Designing a minibinder against a Paenibacillus winged-helix regulator

The surface we are covering belongs to a winged helix-turn-helix transcriptional regulator from Paenibacillus. It runs along a largely hydrophobic helix, across a short loop, and onto two neighboring helices. Our 65-residue binder lays two helices against it. The structures are models, so take every effect on binding as a prediction.

Here is the target: MNQPNESELPCYPAIVAAIEVISGKWSYSVISQLCQGAQRFNQLHRSLTGISIQSLTDTLRHLEQRGIVIRKVFPTVPVTVEYALTESGMAYSEVLVQMRDWGVKWGVQSPDNGTNSTVGVP

And here is the starting binder: PKLTPEQRREFLELARRSYANFNDDDDEEPEDEYRRWGKMILLFMIRAFGRYFGFDDETIARALA

Backbone model:
Amino acid sequence: MNQPNESELPCYPAIVAAIEVISGKWSYSVISQLCQGAQRFNQLHRSLTGISIQSLTDTLRHLEQRGIVIRKVFPTVPVTVEYALTESGMAYSEVLVQMRDWGVKWGVQSPDNGTNSTVGVP
Amino acid sequence: PKLTPEQRREFLELARRSYANFNDDDDEEPEDEYRRWGKMILLFMIRAFGRYFGFDDETIARALA
């Protein structure tokens, strides 16, 4: 139990936790793939060109530990294992979408004197 | 908002580790757009919350180098 005597920001642990979710090189990519629906490990591995098996394993464990991803086991023959976003993971993905959309519309660009050079940011 | 000395150290370590994760390993293939977006969002959050927590821009920039 940590002591309550820290004269702390109530938001600091929450902010750090949010940053930690996306701190891995592949975290955003994996979350983005799972927004499309639950996927098996080999599907994710094929979709994320260049990721090693170890990096994908580590990323999924990281996201699972943060409550973003859940591993589902189905009693098929052979056994089926899928990864899916949790309710928290879906909510986090919406935060990411809003940050991207805000940045496209309002971020870094000058007032409307420039043209719409940031439209269609992929 | 005042961070404890430990929290300040933790935040800077998070920044350094996060940057190293993207520049580590395999600089062979250019990252795809999703990795680029993940990196941009992460750096944006670190800069924004670093200012909110009272770090000066130089300190954050050094941790992200």
């Amino acid at each position: 139990m940590n002591q309550p005597n820290e004269s702390e920001l109530p938001c600091y642990p929450a902010i750090v936790a949010a940053i930690e979710v996306i701190s891995g090189k592949w975290s955003y990519s994996v979350i983005s793939q799972l927004c499309q629906g639950a996927q098996r490990f080999n599907q994710l591995h094929r979709s994320l060109t260049g990721i090693s098996i170890q990096s994908l394993t580590d990323t999924l464990r990281h996201l699972e530990q943060r409550g973003i991803v859940i591993r589902k086991v189905f009693p098929t023959v052979p056994v089926t294992v899928e990864y899916a976003l949790t309710e928290s993971g879906m909510a986090y993905s919406e935060v990411l979408v809003q940050m991207r959309d805000w940045g496209v519309k309002w971020g870094v660009q000058s007032p409307d004197n420039g043209t719409n050079s940031t439209v269609g940011v992929p | 908002p005042k961070l404890t000395p430990e929290q300040r150290r933790e935040f800077l370590e998070l920044a350094r580790r996060s940057y190293a994760n993207f520049n580590d390993d395999d600089d062979e293939e250019p990252e795809d757009e999703y990795r680029r977006w993940g990196k941009m969002i992460l750096l944006f959050m670190i800069r924004a919350f670093g200012r909110y927590f009272g770090f000066d821009d130089e300190t954050i920039a050094r941790a992200l180098a």

1. We begin with D26S and F49W. Binder Asp26 grazes target Lys25, while Phe49 rests on target Ile15 and Ile19. For this mutant, the predicted strength of binding persists. Ser26 makes no lasting contact and Trp49 keeps both isoleucines, suggesting room for a larger ring. We keep the starting design.

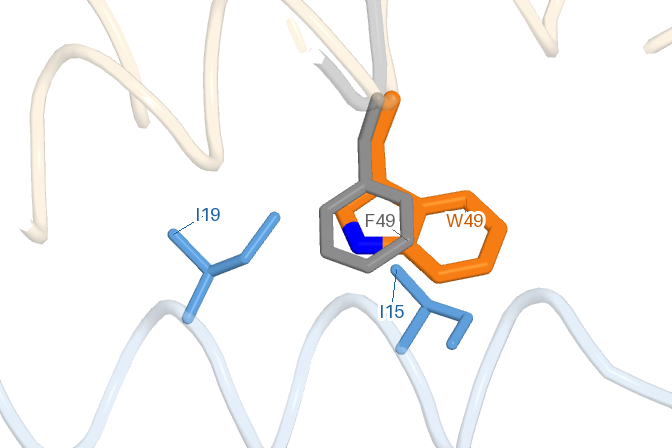
F49W beside target Ile15 and Ile19, with the old side chain gray, the new one orange and target residues blue. Dashes in these pictures mark polar contacts in a single prediction; the text goes by what most predictions agree on, which may be fewer bonds.

2. Next come S18N, E33N and F53L. Ser18 brushes target Ser23, Glu33 has no steady partner, and Phe53 sits against target Tyr12 and Ile15. So edited, the binder is expected to bind much less strongly. Asn18 meets Ser23, Asn33 stays free, and Leu53 keeps both partners, so the contacts offer little explanation. Perhaps leucine fills the space less well than a ring.

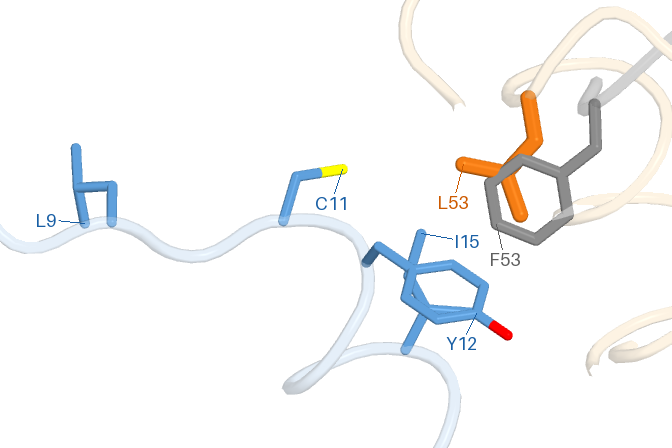
F53L near target Tyr12 and Ile15.

3. Consider N21S with R35V. Asn21 hydrogen-bonds to the backbone of target Ser23, and Arg35 lies against target Lys25 and Trp26. In this binder, the pair boosts predicted binding. Ser21 bonds to the backbone of both Ser23 and Lys25. Val35 preserves the packing without putting a positive charge beside the lysine, which plausibly helps. This becomes the best design so far.

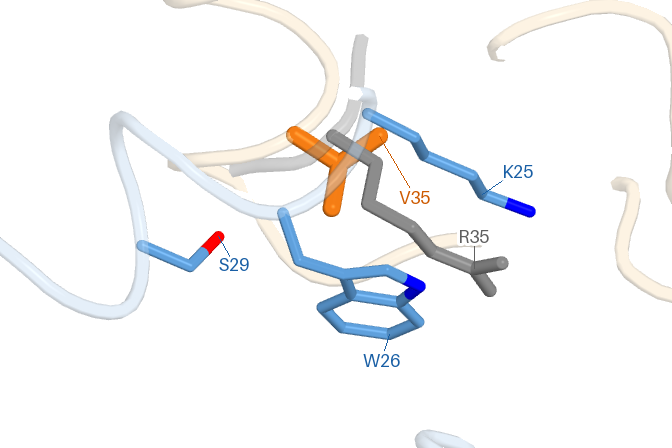
R35V beside target Lys25 and Trp26.

4. Now take S18T, V35D and W37Y. Ser18 touches target Ser23, Val35 target Lys25 and Trp26, and Trp37 target Tyr28 and Arg100. When these are modeled, the complex is greatly destabilized. Thr18 keeps its partner, but Asp35 loses Trp26 and Tyr37 loses Arg100. Aspartate may suit the neighboring tryptophan poorly, though we cannot separate the three mutations.

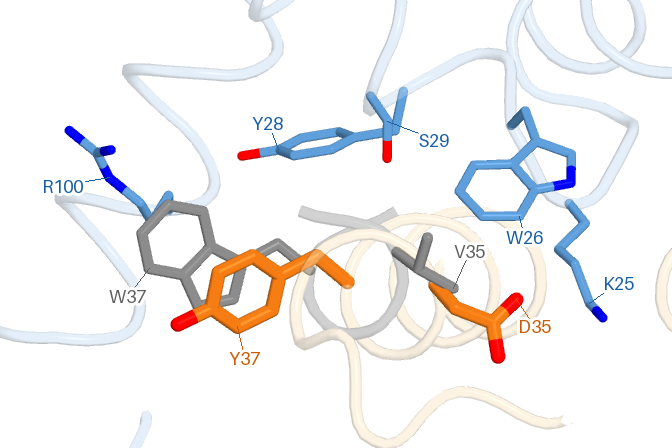
V35D and W37Y near target Lys25, Trp26, Tyr28 and Arg100.

5. Here we have E10D, D25G and Y34F. Glu10 hydrogen-bonds to target Tyr12, Asp25 forms a salt bridge with target Lys25, and Tyr34 covers target Tyr28, Ser29 and Ser32. With these in place, predicted binding is weaker than for the best design so far. Phe34 packs as before, but the shorter Asp10 hardly reaches Tyr12 and Gly25 cannot form the bridge. Those lost polar contacts may be the cost.

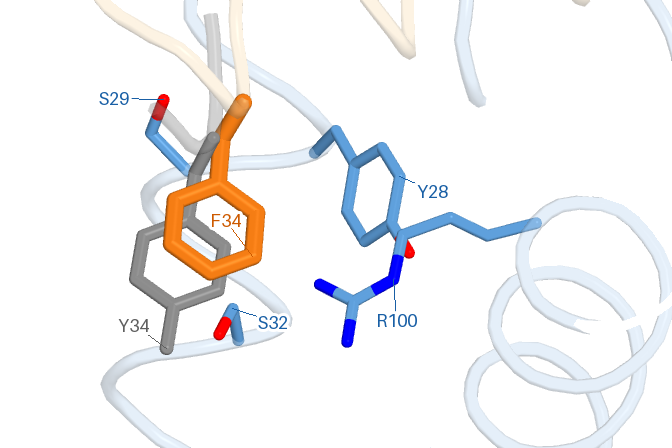
Y34F against target Tyr28, Ser29 and Ser32.

6. F11L and F53V replace two rings around target Tyr12, with Phe11 also touching target Ile19 and Phe53 target Ile15. For this mutant, the computed strength of binding shrinks sharply. Leu11 only skims Tyr12, and Val53 has no stable contact. The smaller side chains probably leave this hydrophobic patch underfilled.

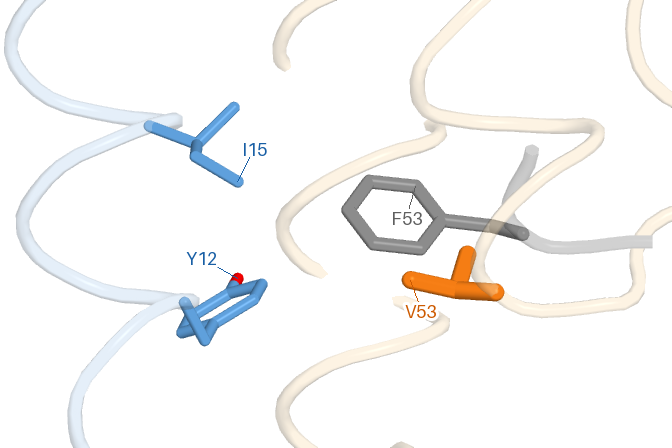
F53V near target Tyr12 and Ile15.

7. We turn to P1S and F11Y. Pro1 has no steady partner, while Phe11 lies on target Tyr12 and Ile19. With these mutations, the binder is predicted to bind more strongly. Ser1 remains free, and Tyr11 keeps the packing while showing a backbone hydrogen bond to Tyr12. That makes tyrosine the likelier contributor, although it is not tested alone. We carry both forward.

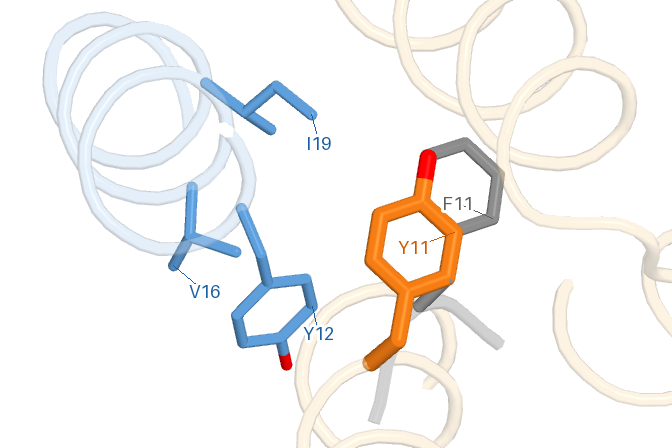
F11Y beside target Tyr12, Val16 and Ile19.

8. Now for L14P, F22M and I46A. Leu14 contacts target Ile19 and Glu20, Phe22 target Gly24 and Lys25, and Ile46 target Ile19. Together, these mutations drastically reduce predicted binding. The model finds no reliable placement, so we cannot read new contacts. Proline may disrupt the binder's first helix, and alanine offers less hydrophobic surface.

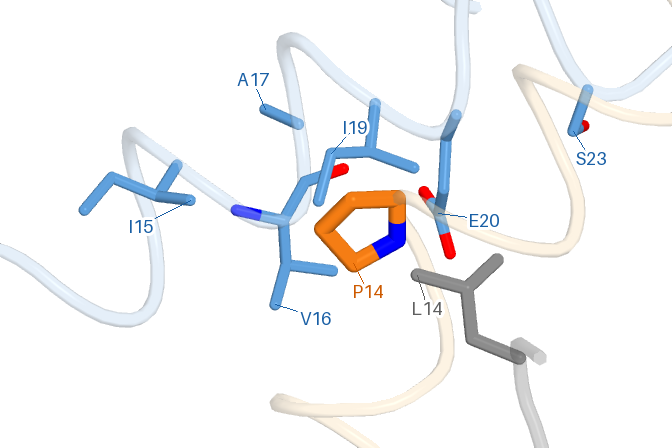
L14P near target Ile19 and Glu20, with the mutant laid onto the earlier design's pose.

9. Take F22Y, F44M and F49W. Phe22 rests on target Gly24 and Lys25, Phe44 on target Met99, and Phe49 on target Ile15 and Ile19. When this trio is modeled, the complex is stabilized. Tyr22 adds hydrogen bonds to the backbone of target Ile22 and Gly24, and the flexible Met44 extends its reach to target Trp102 and Gly103. Trp49 retains only Ile15 and was neutral in the first mutant, so the other two probably matter more. All three join the best design so far.

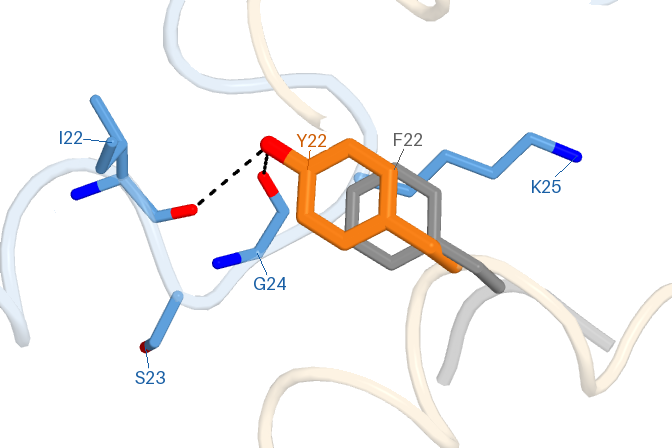
F22Y beside target Ile22, Gly24 and Lys25.

10. Next are Q7L and R36W. Gln7 packs against target Tyr12 and makes a backbone hydrogen bond with it, while Arg36 grazes target Thr115. With both in place, modeled binding is weaker than for the best design so far. Leu7 touches target Leu9 and Tyr12 without the bond, and Trp36 finds no partner. The binder shifts, and its Leu3, Glu10 and Tyr11 lose contacts with Tyr12, suggesting that glutamine helps organize this cluster.

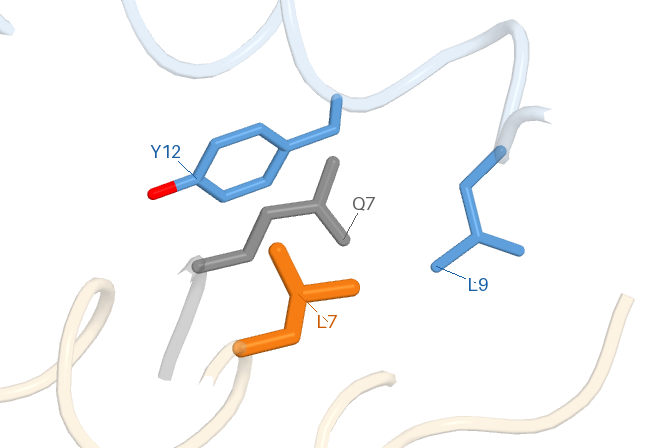
Q7L near target Leu9 and Tyr12.

11. Consider K2N, I41P and Y52F. Lys2 and Tyr52 lightly touch target Leu9 and Cys11, respectively, while Ile41 nestles among target Tyr28, Leu96, Met99 and Arg100. For this mutant, the expected strength of binding falls steeply. Asn2 and Phe52 settle onto their partners, and Pro41 trades Arg100 for target Ile22. These contacts explain little, but proline may distort the binder's second helix.

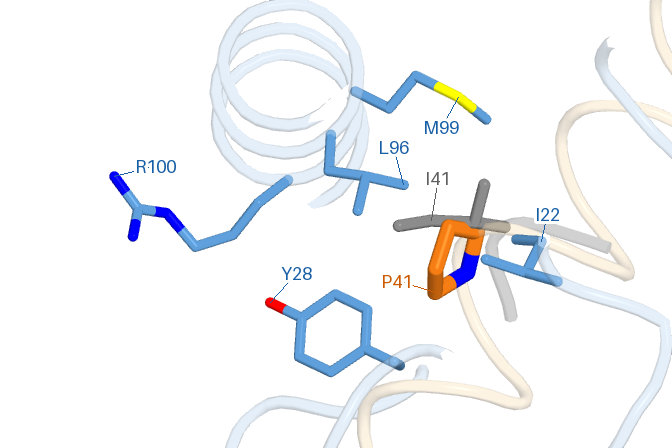
I41P among target Ile22, Tyr28, Leu96, Met99 and Arg100.

12. Now we pair Q7I with Y11F. Gln7 has its backbone hydrogen bond with target Tyr12, and Tyr11 spans target Tyr12 and Ile19. Edited this way, the binder is predicted to bind far less strongly. Both new residues touch Tyr12, but Ile7 lacks the bond and Phe11 misses Ile19. Binder Glu10 also loses its hydrogen bond, as with Leu7, so the same cluster seems disturbed.

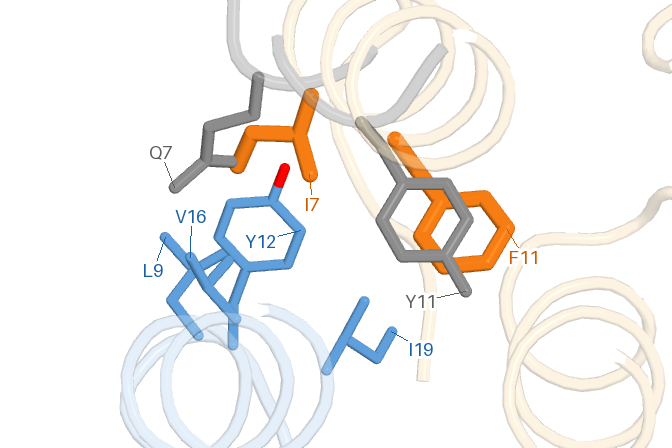
Y11F and Q7I near target Tyr12 and Ile19.

13. D25E and R36K both conserve charge. Asp25 pairs with target Lys25, and Arg36 just reaches target Thr115. In this binder, they do not appreciably alter predicted binding. Neither new residue holds a steady contact, so the salt bridge appears dispensable. The best design so far stands.

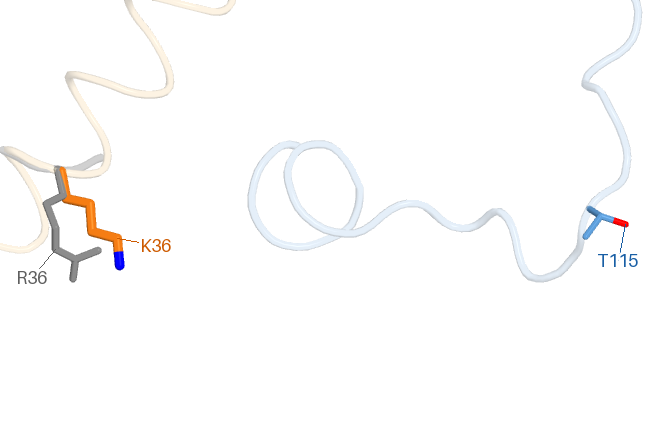
R36K near target Thr115.

14. Here are L3Y and L14Q. Leu3 leans on target Tyr12, and Leu14 covers target Val16, Ile19 and Glu20. When they are modeled, the complex is severely destabilized. Tyr3 leaves Tyr12, while Gln14 hydrogen-bonds to Glu20 but gives up Val16 and Ile19. Binder Arg17 also loses its salt bridge to Glu20. One new hydrogen bond apparently cannot repay these losses.

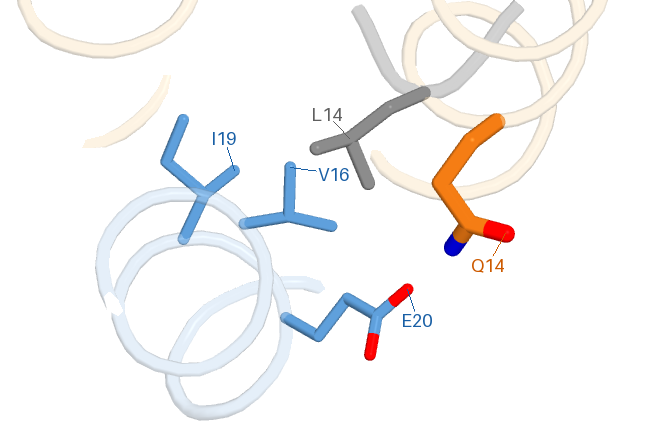
L14Q beside target Val16, Ile19 and Glu20.

15. We move to Q7W, S18H and D32L. Gln7 engages target Tyr12, Ser18 touches target Ser23, and Asp32 lies on target Trp26 while hydrogen-bonding to target Ser29. With these in place, computed binding is far weaker than for the best design so far. No trustworthy arrangement emerges. The bulkier residues might crowd the interface, and leucine cannot reproduce aspartate's side-chain bonding.

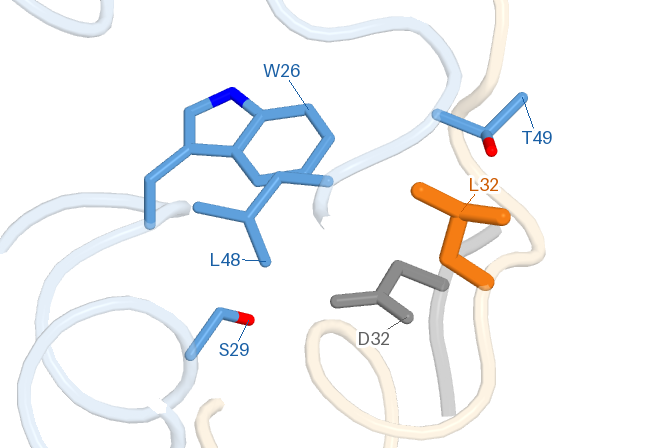
D32L near target Trp26 and Ser29.

16. Take R36S, L42F and F53I. Arg36 brushes target Thr115, Leu42 contacts target Ile22, and Phe53 covers target Tyr12 and Ile15. For this mutant, the predicted strength of binding shrinks. Ser36 is free, Phe42 adds target Ile19, and Ile53 exchanges Ile15 for target Leu9. Binder Arg17 loses its salt bridge too. As with Leu53 and Val53, the missing ring may be responsible.

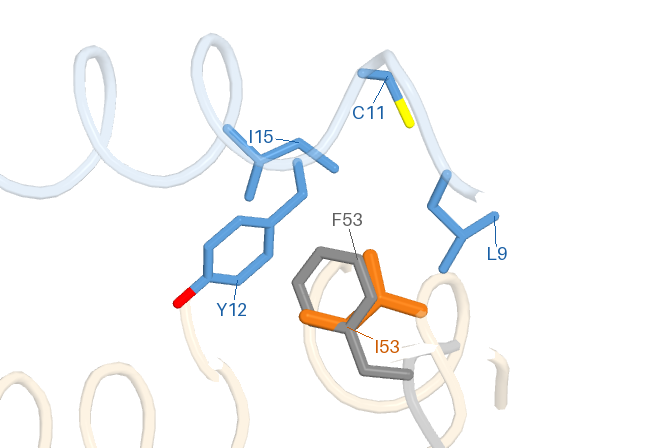
F53I near target Leu9, Tyr12 and Ile15.

17. Consider S21N and W37E. Ser21 hydrogen-bonds to the backbone of target Lys25, and Trp37 lies across target Tyr28, Arg100 and Val104. With these mutations, the binder is expected to bind about as strongly. Asn21 bonds to the backbone of target Ser23 instead. Glu37 loses Val104 but hydrogen-bonds to Tyr28 and forms a salt bridge with Arg100, so polar contacts may compensate for lost packing. We do not carry these forward.

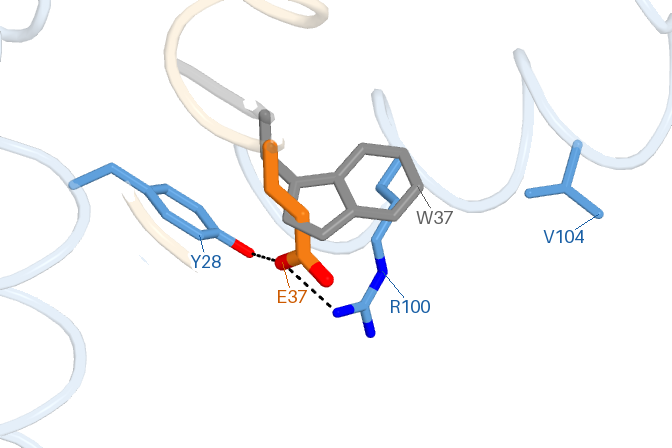
W37E beside target Tyr28, Arg100 and Val104.

The best design overall is mutant 9, carrying P1S, F11Y, N21S, F22Y, R35V, F44M and F49W. It is predicted to bind far better than the starting binder, with a confidently modeled interface.

Here is its sequence: SKLTPEQRREYLELARRSYASYNDDDDEEPEDEYVRWGKMILLMMIRAWGRYFGFDDETIARALA

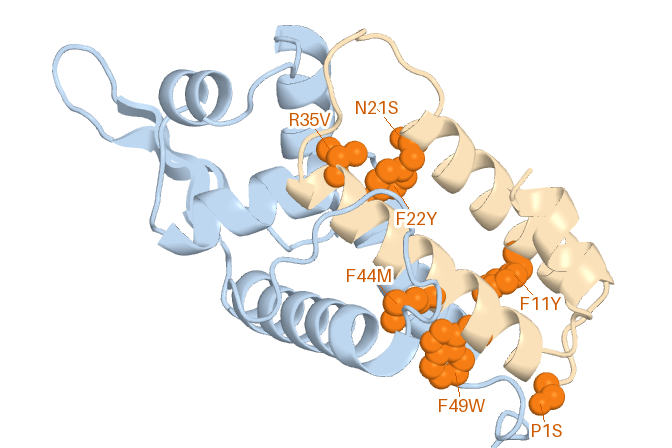
The final complex, with the target pale blue, the binder pale orange and side chains that differ from the start as orange spheres.

So what does this target want? Our mutations come in groups, so single-position preferences remain inferences. Around target Tyr12, Ile15 and Ile19, the predictions favor close hydrophobic packing from binder Leu3, Tyr11, Leu14 and Phe53, supported by hydrogen bonds from Gln7 and Glu10. Either phenylalanine or tryptophan serves at binder position 49.

Along the target's loop, they favor binder Ser21 or Asn21 and Tyr22, which bond to the backbone, and an uncharged Val35 beside target Lys25 and Trp26. Around target Met99, they favor hydrophobic binder Ile41 and Met44, while binder position 37 appears to accept either tryptophan or glutamate against target Arg100.

The predictions argue against proline within the binder's helices, smaller aliphatic replacements for its rings at 11 and 53, hydrophobic replacements for its Gln7, a polar residue at 14, and either charge at 35.